Biochemist: A loop histidine sits amid the site this antibody Fv faces on FeoA, an iron transport protein from Bacillota.

The target is: MENTDAVVQNNSHVSDCHRPTQASSCSQQLPLSMVHAGERVRVKCVCGKDETRRFLSNLGFVENAEIAVITEMNGNVIVNIKGTRLAVSKVMARRVMTF

The starting Fv is: VH: QVQLVQSGAEVKKPGASVKVSCKASGYDFTKYGNNWMRQAPGQGLEWMGWIHLKEDKTTYADKFQGRVTFTLDTSISTAYMELSRLRSDDTAVYYCARGRLKMPHSPLAKWGQGTLVTVSS VL: DVVMTQSPLSLPVTLGQPASISCRSSQSVPRENNLILLHWYLQKPGQSPQLLIYLASRRKWGVPDRFSGSGSGTDFTLKISRVEAEDVGVYYCMQSGENQHTFGQGTKLEIK

Co-folded model of the target and the binder:
Amino acid sequence: MENTDAVVQNNSHVSDCHRPTQASSCSQQLPLSMVHAGERVRVKCVCGKDETRRFLSNLGFVENAEIAVITEMNGNVIVNIKGTRLAVSKVMARRVMTF
Amino acid sequence: QVQLVQSGAEVKKPGASVKVSCKASGYDFTKYGNNWMRQAPGQGLEWMGWIHLKEDKTTYADKFQGRVTFTLDTSISTAYMELSRLRSDDTAVYYCARGRLKMPHSPLAKWGQGTLVTVSS
Amino acid sequence: DVVMTQSPLSLPVTLGQPASISCRSSQSVPRENNLILLHWYLQKPGQSPQLLIYLASRRKWGVPDRFSGSGSGTDFTLKISRVEAEDVGVYYCMQSGENQHTFGQGTKLEIK
């Protein structure tokens, strides 16, 4: 059941949206919070402090991971990511950049 | 899940009006912009405008200003486009569409099946 | 209004060969939150248009990797690295500016 505590072998190093290697990699950011229900996108990177990036990465928000936006409920965005349905707060959804 | 289903084909005489419906399902209709396009036979796509209830904004393409009206019936999740004073060059397939992103000028990811309106005497 | 001009208007291509479609705007395509408001649609025969590429370069989910979009300002390009039979149809670029949204004239892609 617990598969996220194997951090050492976790190659899900979260891309740092705030430290781009090139300007073009951060010039067009589309946060998950802007995506309508019924749409599918992919994770580009996660922005924020290391703790926030680690938290979201452990939930499956890693580069190129598919996100299906299911609905919005009580200020949260309900998504399906890696087969798991999650409620993501508006604040957290703003930190997930998508393609 | 997300679907836009439009009303059936219509035949009208010049000078009449037509009202095309677009019924939405699978999402909260009131939180999304509704776009209208048309396509004359053998020709390209033409944007007619959009309406967004939550943003309380309606914008009509300049070409149709004064002849087109967009309305919404939130009780049945249906958007309407009414075009008045029809002419033969209004013969076209009319489409509704919903944006992909929560922005006024979103790329259009969900399209209705289209409604053929034929204007002939 | 921003005029979108596509070239070519007719594009016969041999199966497996690359294809490229140009879209030029009369004014710099607007940005919102630094996102370029330029999109590409494909209308297959007898179907409603479908979104392929949005915000200049982003593929909609489910669109094959052989499609790519690029460009900024006034010059945009849609490329298909290897044309397949299912790619037949009319391709439209579209800018979604605040005042008026405008489509290009369309490019009809055919297999020769």
């Amino acid at each position: 059941m617990e598969n996220t505590d194997a951090v050492v072998q976790n190659n899900s190093h979260v891309s740092d949206c705030h430290r781009p290697t090139q300007a073009s990699s951060c010039s067009q950011q589309l946060p998950l919070s802007m995506v309508h229900a019924g749409e599918r996108v992919r994770v580009k990177c996660v922005c924020g402090k290391d703790e926030t990036r680690r938290f979201l990465s452990n939930l499956g928000f890693v580069e190129n991971a598919e996100i299906a936006v299911i609905t919005e409920m009580n200020g949260n965005v309900i998504v399906n990511i890696k087969g798991t349905r999650l409620a993501v707060s508006k604040v957290m959804a703003r930190r997930v950049m998508t393609f | 899940q997300v679907q836009l289903v439009q009303s059936g084909a219509e035949v009208k005489k010049p000078g009449a009006s037509v009202k095309v419906s677009c019924k939405a399902s699978g999402y909260d209709f009131t939180k999304y912009g509704n776009n209208w396009m048309r396509q004359a036979p053998g020709q390209g796509l033409e944007w007619m405008g959009w309406i967004h209830l939550k943003e309380d904004k309606t914008t009509y393409a300049d070409k149709f200003q004064g002849r087109v009206t967009f309305t919404l019936d939130t009780s049945i999740s249906t958007a309407y486009m009414e075009l008045s004073r029809l002419r033969s060059d209004d013969t076209a397939v009319y489409y509704c569409a919903r944006g992909r992103l929560k922005m006024p000028h979103s790329p259009l990811a969900k399209w209705g099946q289209g409604t053929l309106v034929t204007v002939s005497s | 209004d921003v005029v979108m001009t596509q070239s070519p208007l007719s594009l016969p291509v041999t199966l497996g060969q690359p294809a490229s479609i140009s879209c030029r705007s009369s004014q710099s395509v607007p940005r919102e939150n630094n996102l370029i408001l330029l999109h590409w649609y494909l209308q297959k025969p007898g179907q409603s248009p479908q979104l392929l590429i949005y915000l200049a370069s982003r593929r909609k989910w489910g669109v094959p990797d052989r499609f790519s979009g690029s460009g900024s300002g006034t010059d945009f390009t849609l490329k298909i690295s290897r044309v397949e039979a299912e790619d037949v149809g009319v391709y439209y670029c579209m800018q979604s500016g605040e005042n008026q949204h405008t489509f290009g004239q369309g490019t009809k892609l055919e297999i020769k």

Structural biologist: That is H36. Numbering runs sequentially along each chain; binder residues are labelled heavy or light, and all others are the target's. These structures and outcomes are predictions, so experiments might disagree.

Biochemist: Heavy K31 grazes H36 and E72; heavy R98 hydrogen-bonds to A37's backbone and salt-bridges E39. True or false: heavy K31→R + heavy R98→L costs binding.

Structural biologist: False; predicted binding is retained, and the start remains the current lead. The leucine makes no steady contact, suggesting heavy R98's bonds are dispensable.

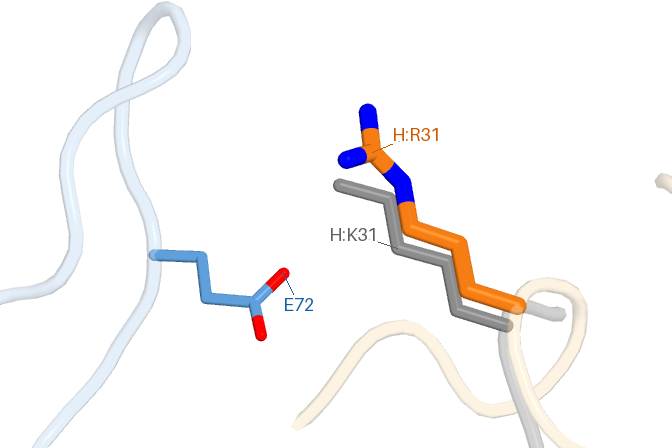
Heavy K31→R beside E72, with the old side chain gray, the new orange and the target blue. Here and below, any dashes link polar atoms that lie close in one sampled model; some don't hold up in repeat predictions, and the text doesn't count them.

Biochemist: Heavy K102 touches S33, M34 and H36 and salt-bridges E72; light N34 touches S27, and light L55 touches L30. Does heavy K102→N + light N34→L + light L55→T strengthen the hold?

Structural biologist: No, predicted binding weakens. No reliable pose emerges to explain why.

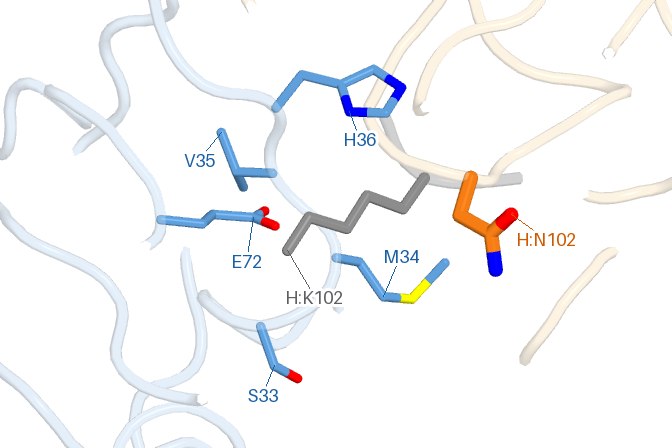
Heavy K102→N overlaid on the earlier pose, near M34, H36 and E72.

Biochemist: Would heavy G99→Q + heavy K102→S compromise the hold, replacing that lysine and a glycine that skims H36 and E39?

Structural biologist: Unlikely; the modelled hold stays similar. The pose is uncertain, but the lysine seems replaceable.

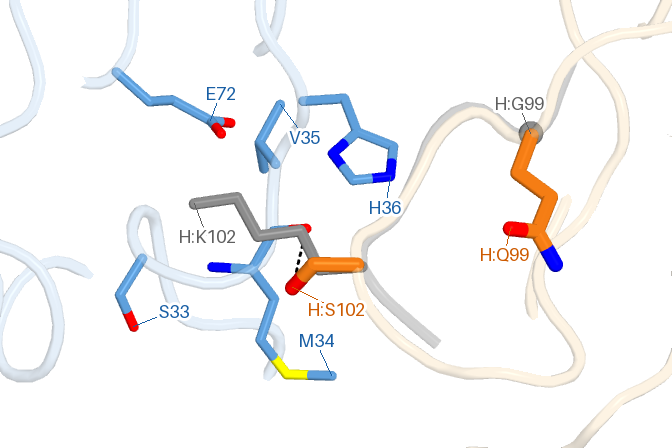
Heavy G99→Q + heavy K102→S near M34, H36 and E72.

Biochemist: Heavy L101 nestles against L30 and V35, its backbone bonding to H36; light S57 brushes Q28. Does heavy L101→Y + light S57→R bind better?

Structural biologist: No, it is predicted to bind worse. Tyrosine may crowd that nonpolar patch, though its placement is unclear.

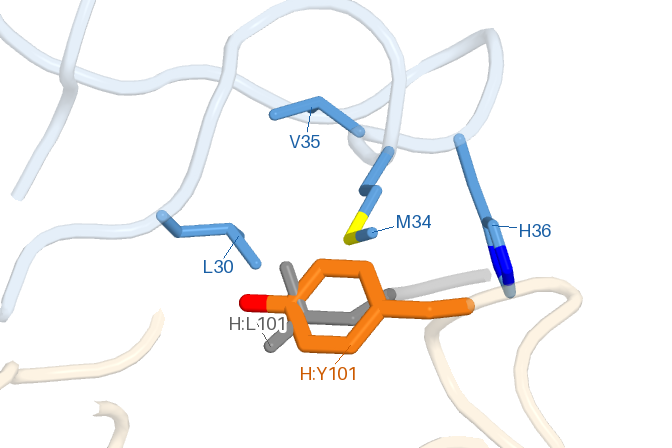
Heavy L101→Y near L30 and V35.

Biochemist: Heavy K102 and heavy M103 both rest on M34. Does heavy K102→Y + heavy M103→F lose or gain affinity?

Structural biologist: It loses predicted affinity. Without a dependable structure, the cause stays open.

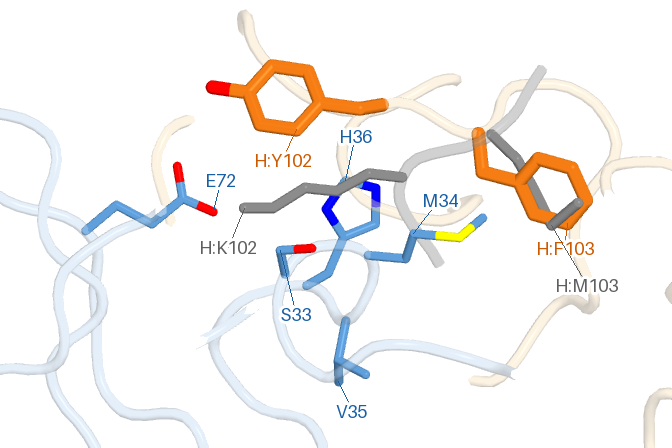
Heavy K102→Y + heavy M103→F overlaid on the earlier pose, near M34 and H36.

Biochemist: Heavy R100 salt-bridges E39 and bonds to the backbones of H36 and R40; light L35 touches Q28. True or false: heavy R100→M + light L35→F costs binding.

Structural biologist: False; predicted binding rises greatly, making this the current lead. Methionine keeps the H36 backbone bond and lies against E39, which now pairs with light K60. Phenylalanine covers Q28, Q29, L30 and M34. That broader packing may help, though neither change is isolated.

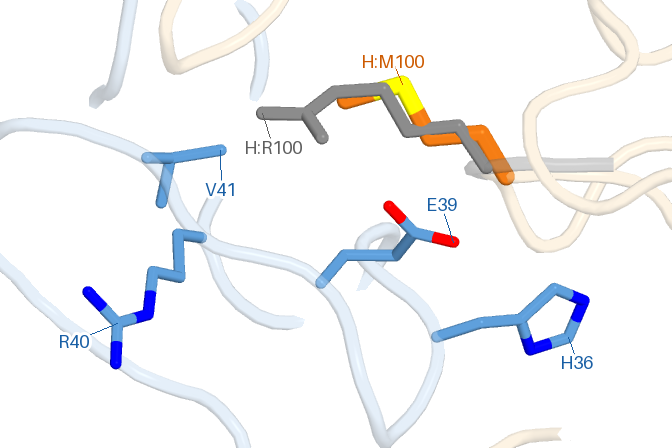
Heavy R100→M near H36, E39 and R40.

Biochemist: Does heavy M100→Q + light F35→M + light S57→V strengthen the hold? It replaces both newcomers and a serine grazing C26 and S27.

Structural biologist: No, computed binding weakens. Glutamine keeps its predecessor's contacts and valine meets C26, but light M35 misses Q29, and heavy K110 loses a bond to G38. Either loss might contribute.

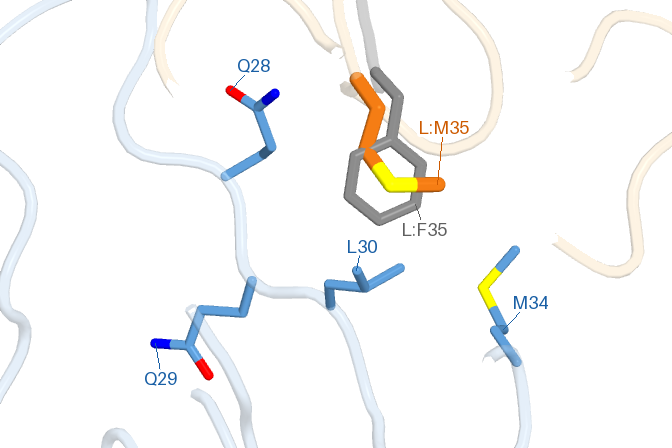
Light F35→M near Q28, Q29, L30 and M34.

Biochemist: Heavy G99 and heavy A109 barely reach E39, and the glycine also skims H36. Would heavy G99→P + heavy A109→S compromise the hold?

Structural biologist: Unlikely; the predicted hold tightens, and both changes carry forward. Proline leans on H36 and may stiffen CDR-H3, while serine's hydroxyl offers E39 a hydrogen bond.

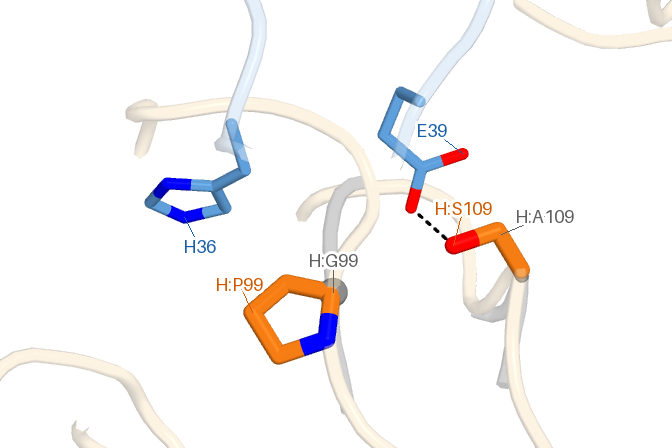
Heavy G99→P + heavy A109→S near H36 and E39.

Biochemist: Heavy L101 contacts L30 and V35, light N34 now meets Q28, and light W61 lies across R40, R42 and E66. Does heavy L101→K + light N34→T + light W61→K bind better?

Structural biologist: No, predicted binding is far worse, with no trustworthy pose. Lysine plausibly suits neither the nonpolar patch nor the arginines.

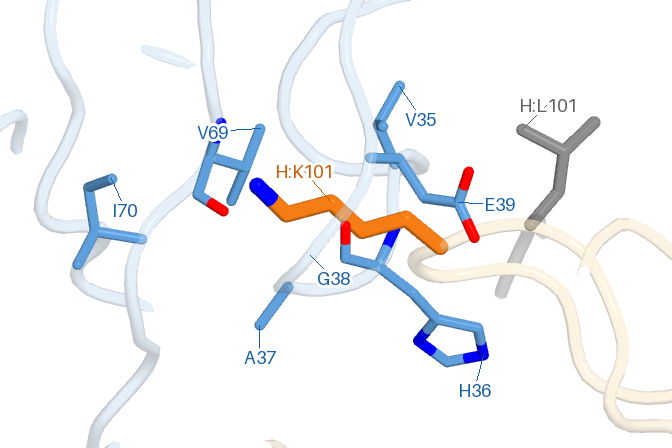
Heavy L101→K overlaid on the earlier pose, near V35, H36 and E39.

Biochemist: Heavy R98 holds A37 and E39; light F35 covers Q28 through L30, plus M34. Does heavy R98→W + light F35→K lose or gain affinity?

Structural biologist: Neither, by prediction. Tryptophan only brushes H36. Lysine bonds to Q29's backbone and touches L30, perhaps compensating for the lost ring.

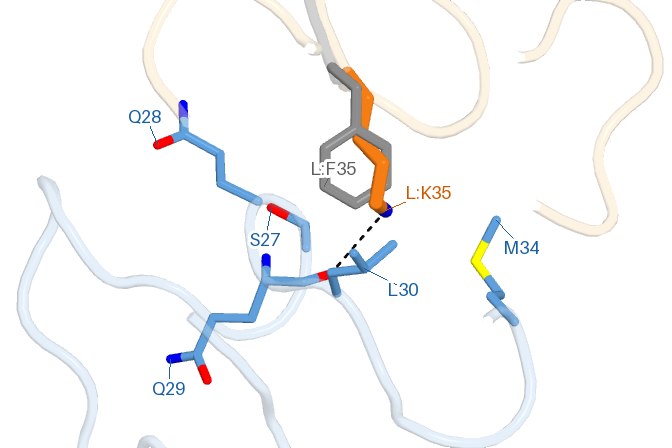
Light F35→K near Q28, Q29, L30 and M34.

Biochemist: Heavy L101 occupies its nonpolar patch, heavy K110 grazes G38 and E39, and light K60 salt-bridges E39. True or false: heavy L101→G + heavy K110→Y + light K60→T costs binding.

Structural biologist: True, and the predicted loss is large. The pose is unresolved, but glycine would presumably leave L30 and V35 uncovered.

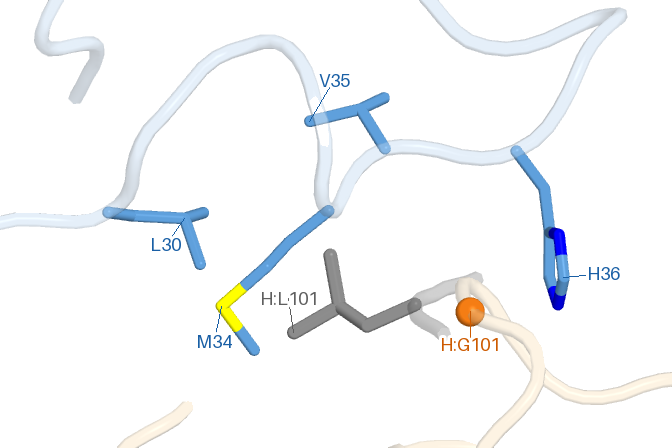
Heavy L101→G overlaid on the earlier pose, near L30 and V35.

Biochemist: Heavy M100 contacts H36 and E39; light R58 bonds to the backbones of Q28 and T98. Does heavy M100→L + light R58→N strengthen the hold?

Structural biologist: No, modelled binding weakens. Leucine preserves methionine's contacts, whereas the shorter asparagine loses both hydrogen bonds, a plausible cause.

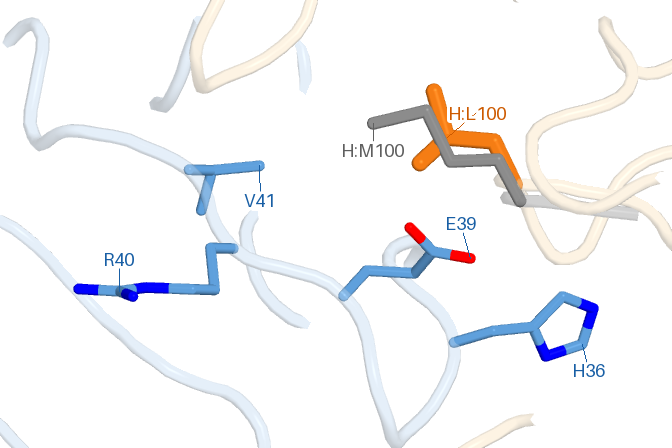
Heavy M100→L near H36 and E39.

Biochemist: Heavy M100 and heavy L101 both bond to H36, while framework residue light Y54 skims L30, V41 and F99. Would heavy M100→N + heavy L101→F + light Y54→V compromise the hold?

Structural biologist: Yes, that is the prediction. The H36 bonds survive, but heavy F101 misses V35, light F35 leaves M34, and valine makes no lasting contact. A ring may fit leucine's place poorly.

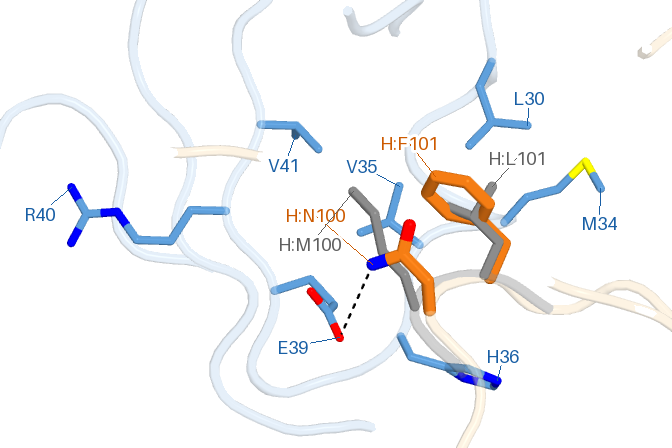
Heavy M100→N + heavy L101→F near L30, V35, H36 and E39.

Biochemist: Heavy Y32 touches H36, heavy K102 contacts S33, M34, H36 and E72, and light K60 pairs with E39. Does heavy Y32→V + heavy K102→F + light K60→Y bind better?

Structural biologist: Yes, predicted binding rises, and this becomes the current lead. Valine still touches H36, tyrosine hydrogen-bonds to E39, and phenylalanine spreads over M34, V35 and H36, keeping the M34 backbone bond. Packing may offset the lost salt bridges, but the round with tyrosine at heavy 102 fares worse, so a ring alone guarantees nothing.

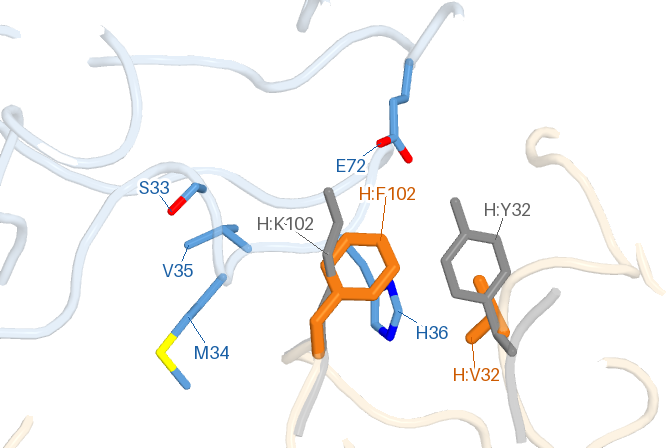
Heavy K102→F + heavy Y32→V near M34, V35 and H36.

Biochemist: Heavy V32 and heavy M100 meet H36; light W61 covers R40, V41, R42 and E66. Does heavy V32→Q + heavy M100→H + light W61→E lose or gain affinity?

Structural biologist: It loses much of its predicted affinity. The H36 contacts persist and histidine bonds to E39, but glutamate rests only on R40 and sits near E66, probably repelling it.

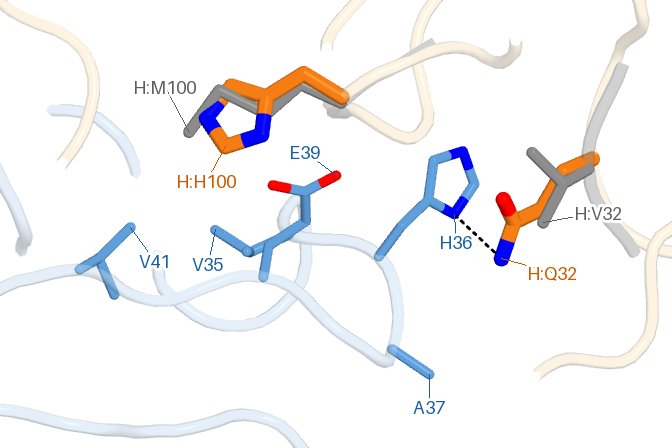
Heavy M100→H + heavy V32→Q near H36 and E39.

Biochemist: Heavy K31 barely reaches E72, while heavy L101 and light F35 share L30. True or false: heavy K31→R + heavy L101→K + light F35→M costs binding.

Structural biologist: True; computed binding falls sharply. Arginine gains a salt bridge to E72, while methionine misses Q29 and M34. Lysine keeps leucine's contacts, so placing charge against L30 and V35 is a likely penalty.

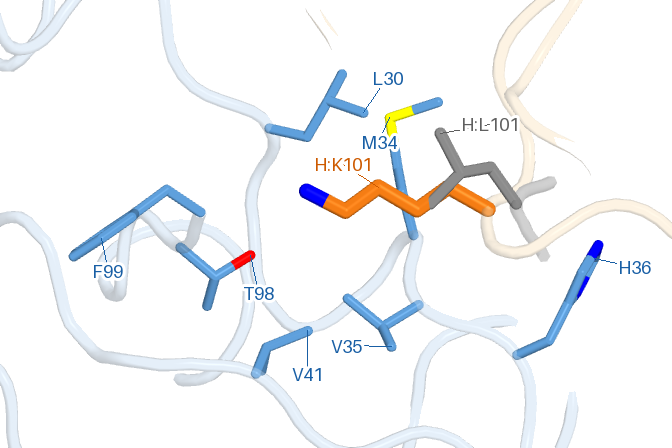
Heavy L101→K near L30, V35 and V41.

Biochemist: Heavy P99 leans on H36, and light N34 now just brushes S27 and Q28. Would heavy P99→L + light N34→Y compromise the hold?

Structural biologist: Unlikely; the expected hold is about the same. Both new side chains only graze the target, suggesting tolerant positions.

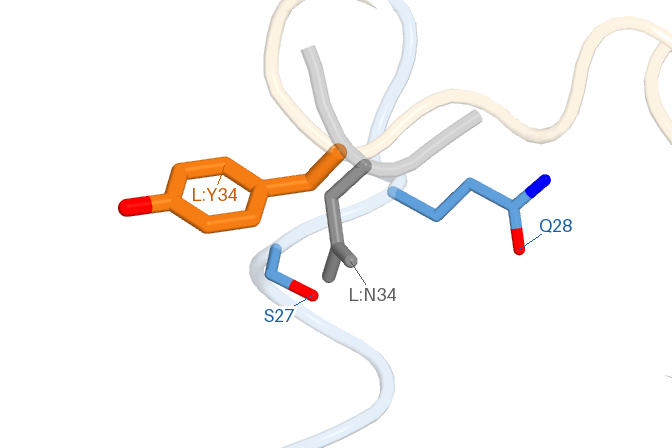
Light N34→Y near S27 and Q28.

Biochemist: Heavy K110 skims G38 and E39; light W61 spans R40 through R42, plus E66. Does heavy K110→H + light W61→H bind better?

Structural biologist: No, it is predicted to bind far worse. Heavy H110 stays peripheral, while light H61 retains only R40, which points to the loss of tryptophan's broad face.

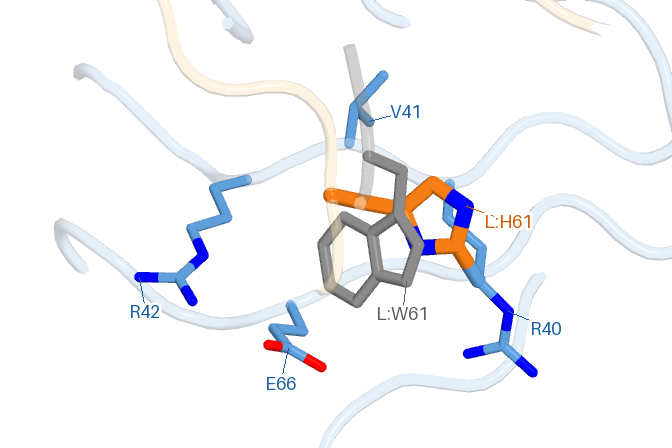
Light W61→H near R40, V41, R42 and E66.

Biochemist: Which design ranks highest overall?

Structural biologist: The one carrying heavy Y32→V + heavy G99→P + heavy R100→M + heavy K102→F + heavy A109→S + light L35→F + light K60→Y. Its predicted binding is far better than the start's, and its interface is confidently modelled.

Its sequence is: VH: QVQLVQSGAEVKKPGASVKVSCKASGYDFTKVGNNWMRQAPGQGLEWMGWIHLKEDKTTYADKFQGRVTFTLDTSISTAYMELSRLRSDDTAVYYCARPMLFMPHSPLSKWGQGTLVTVSS VL: DVVMTQSPLSLPVTLGQPASISCRSSQSVPRENNFILLHWYLQKPGQSPQLLIYLASRRYWGVPDRFSGSGSGTDFTLKISRVEAEDVGVYYCMQSGENQHTFGQGTKLEIK

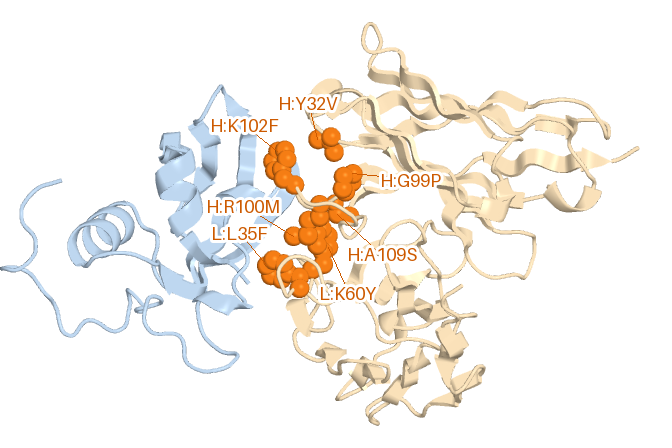
The whole final complex, target pale blue and binder pale orange, with side chains that differ from the start as orange spheres.

Biochemist: So what does this target want from a binder?

Structural biologist: The predictions favor a largely nonpolar CDR-H3 stretch whose backbone bonds to M34 and H36: methionine at heavy 100, leucine at heavy 101 against L30 and V35, and phenylalanine at heavy 102. They also favor tryptophan at light 61 across R40, R42 and E66, arginine at light 58 reaching Q28's backbone, and hydroxyls at heavy 109 and light 60 for E39. Phenylalanine suits light 35, though lysine appears tolerated.

Every round combines changes, so these preferences are inferences. Individual salt bridges look expendable. The clearest things to avoid are charge, rings or glycine at heavy 101, and smaller or charged replacements for light W61.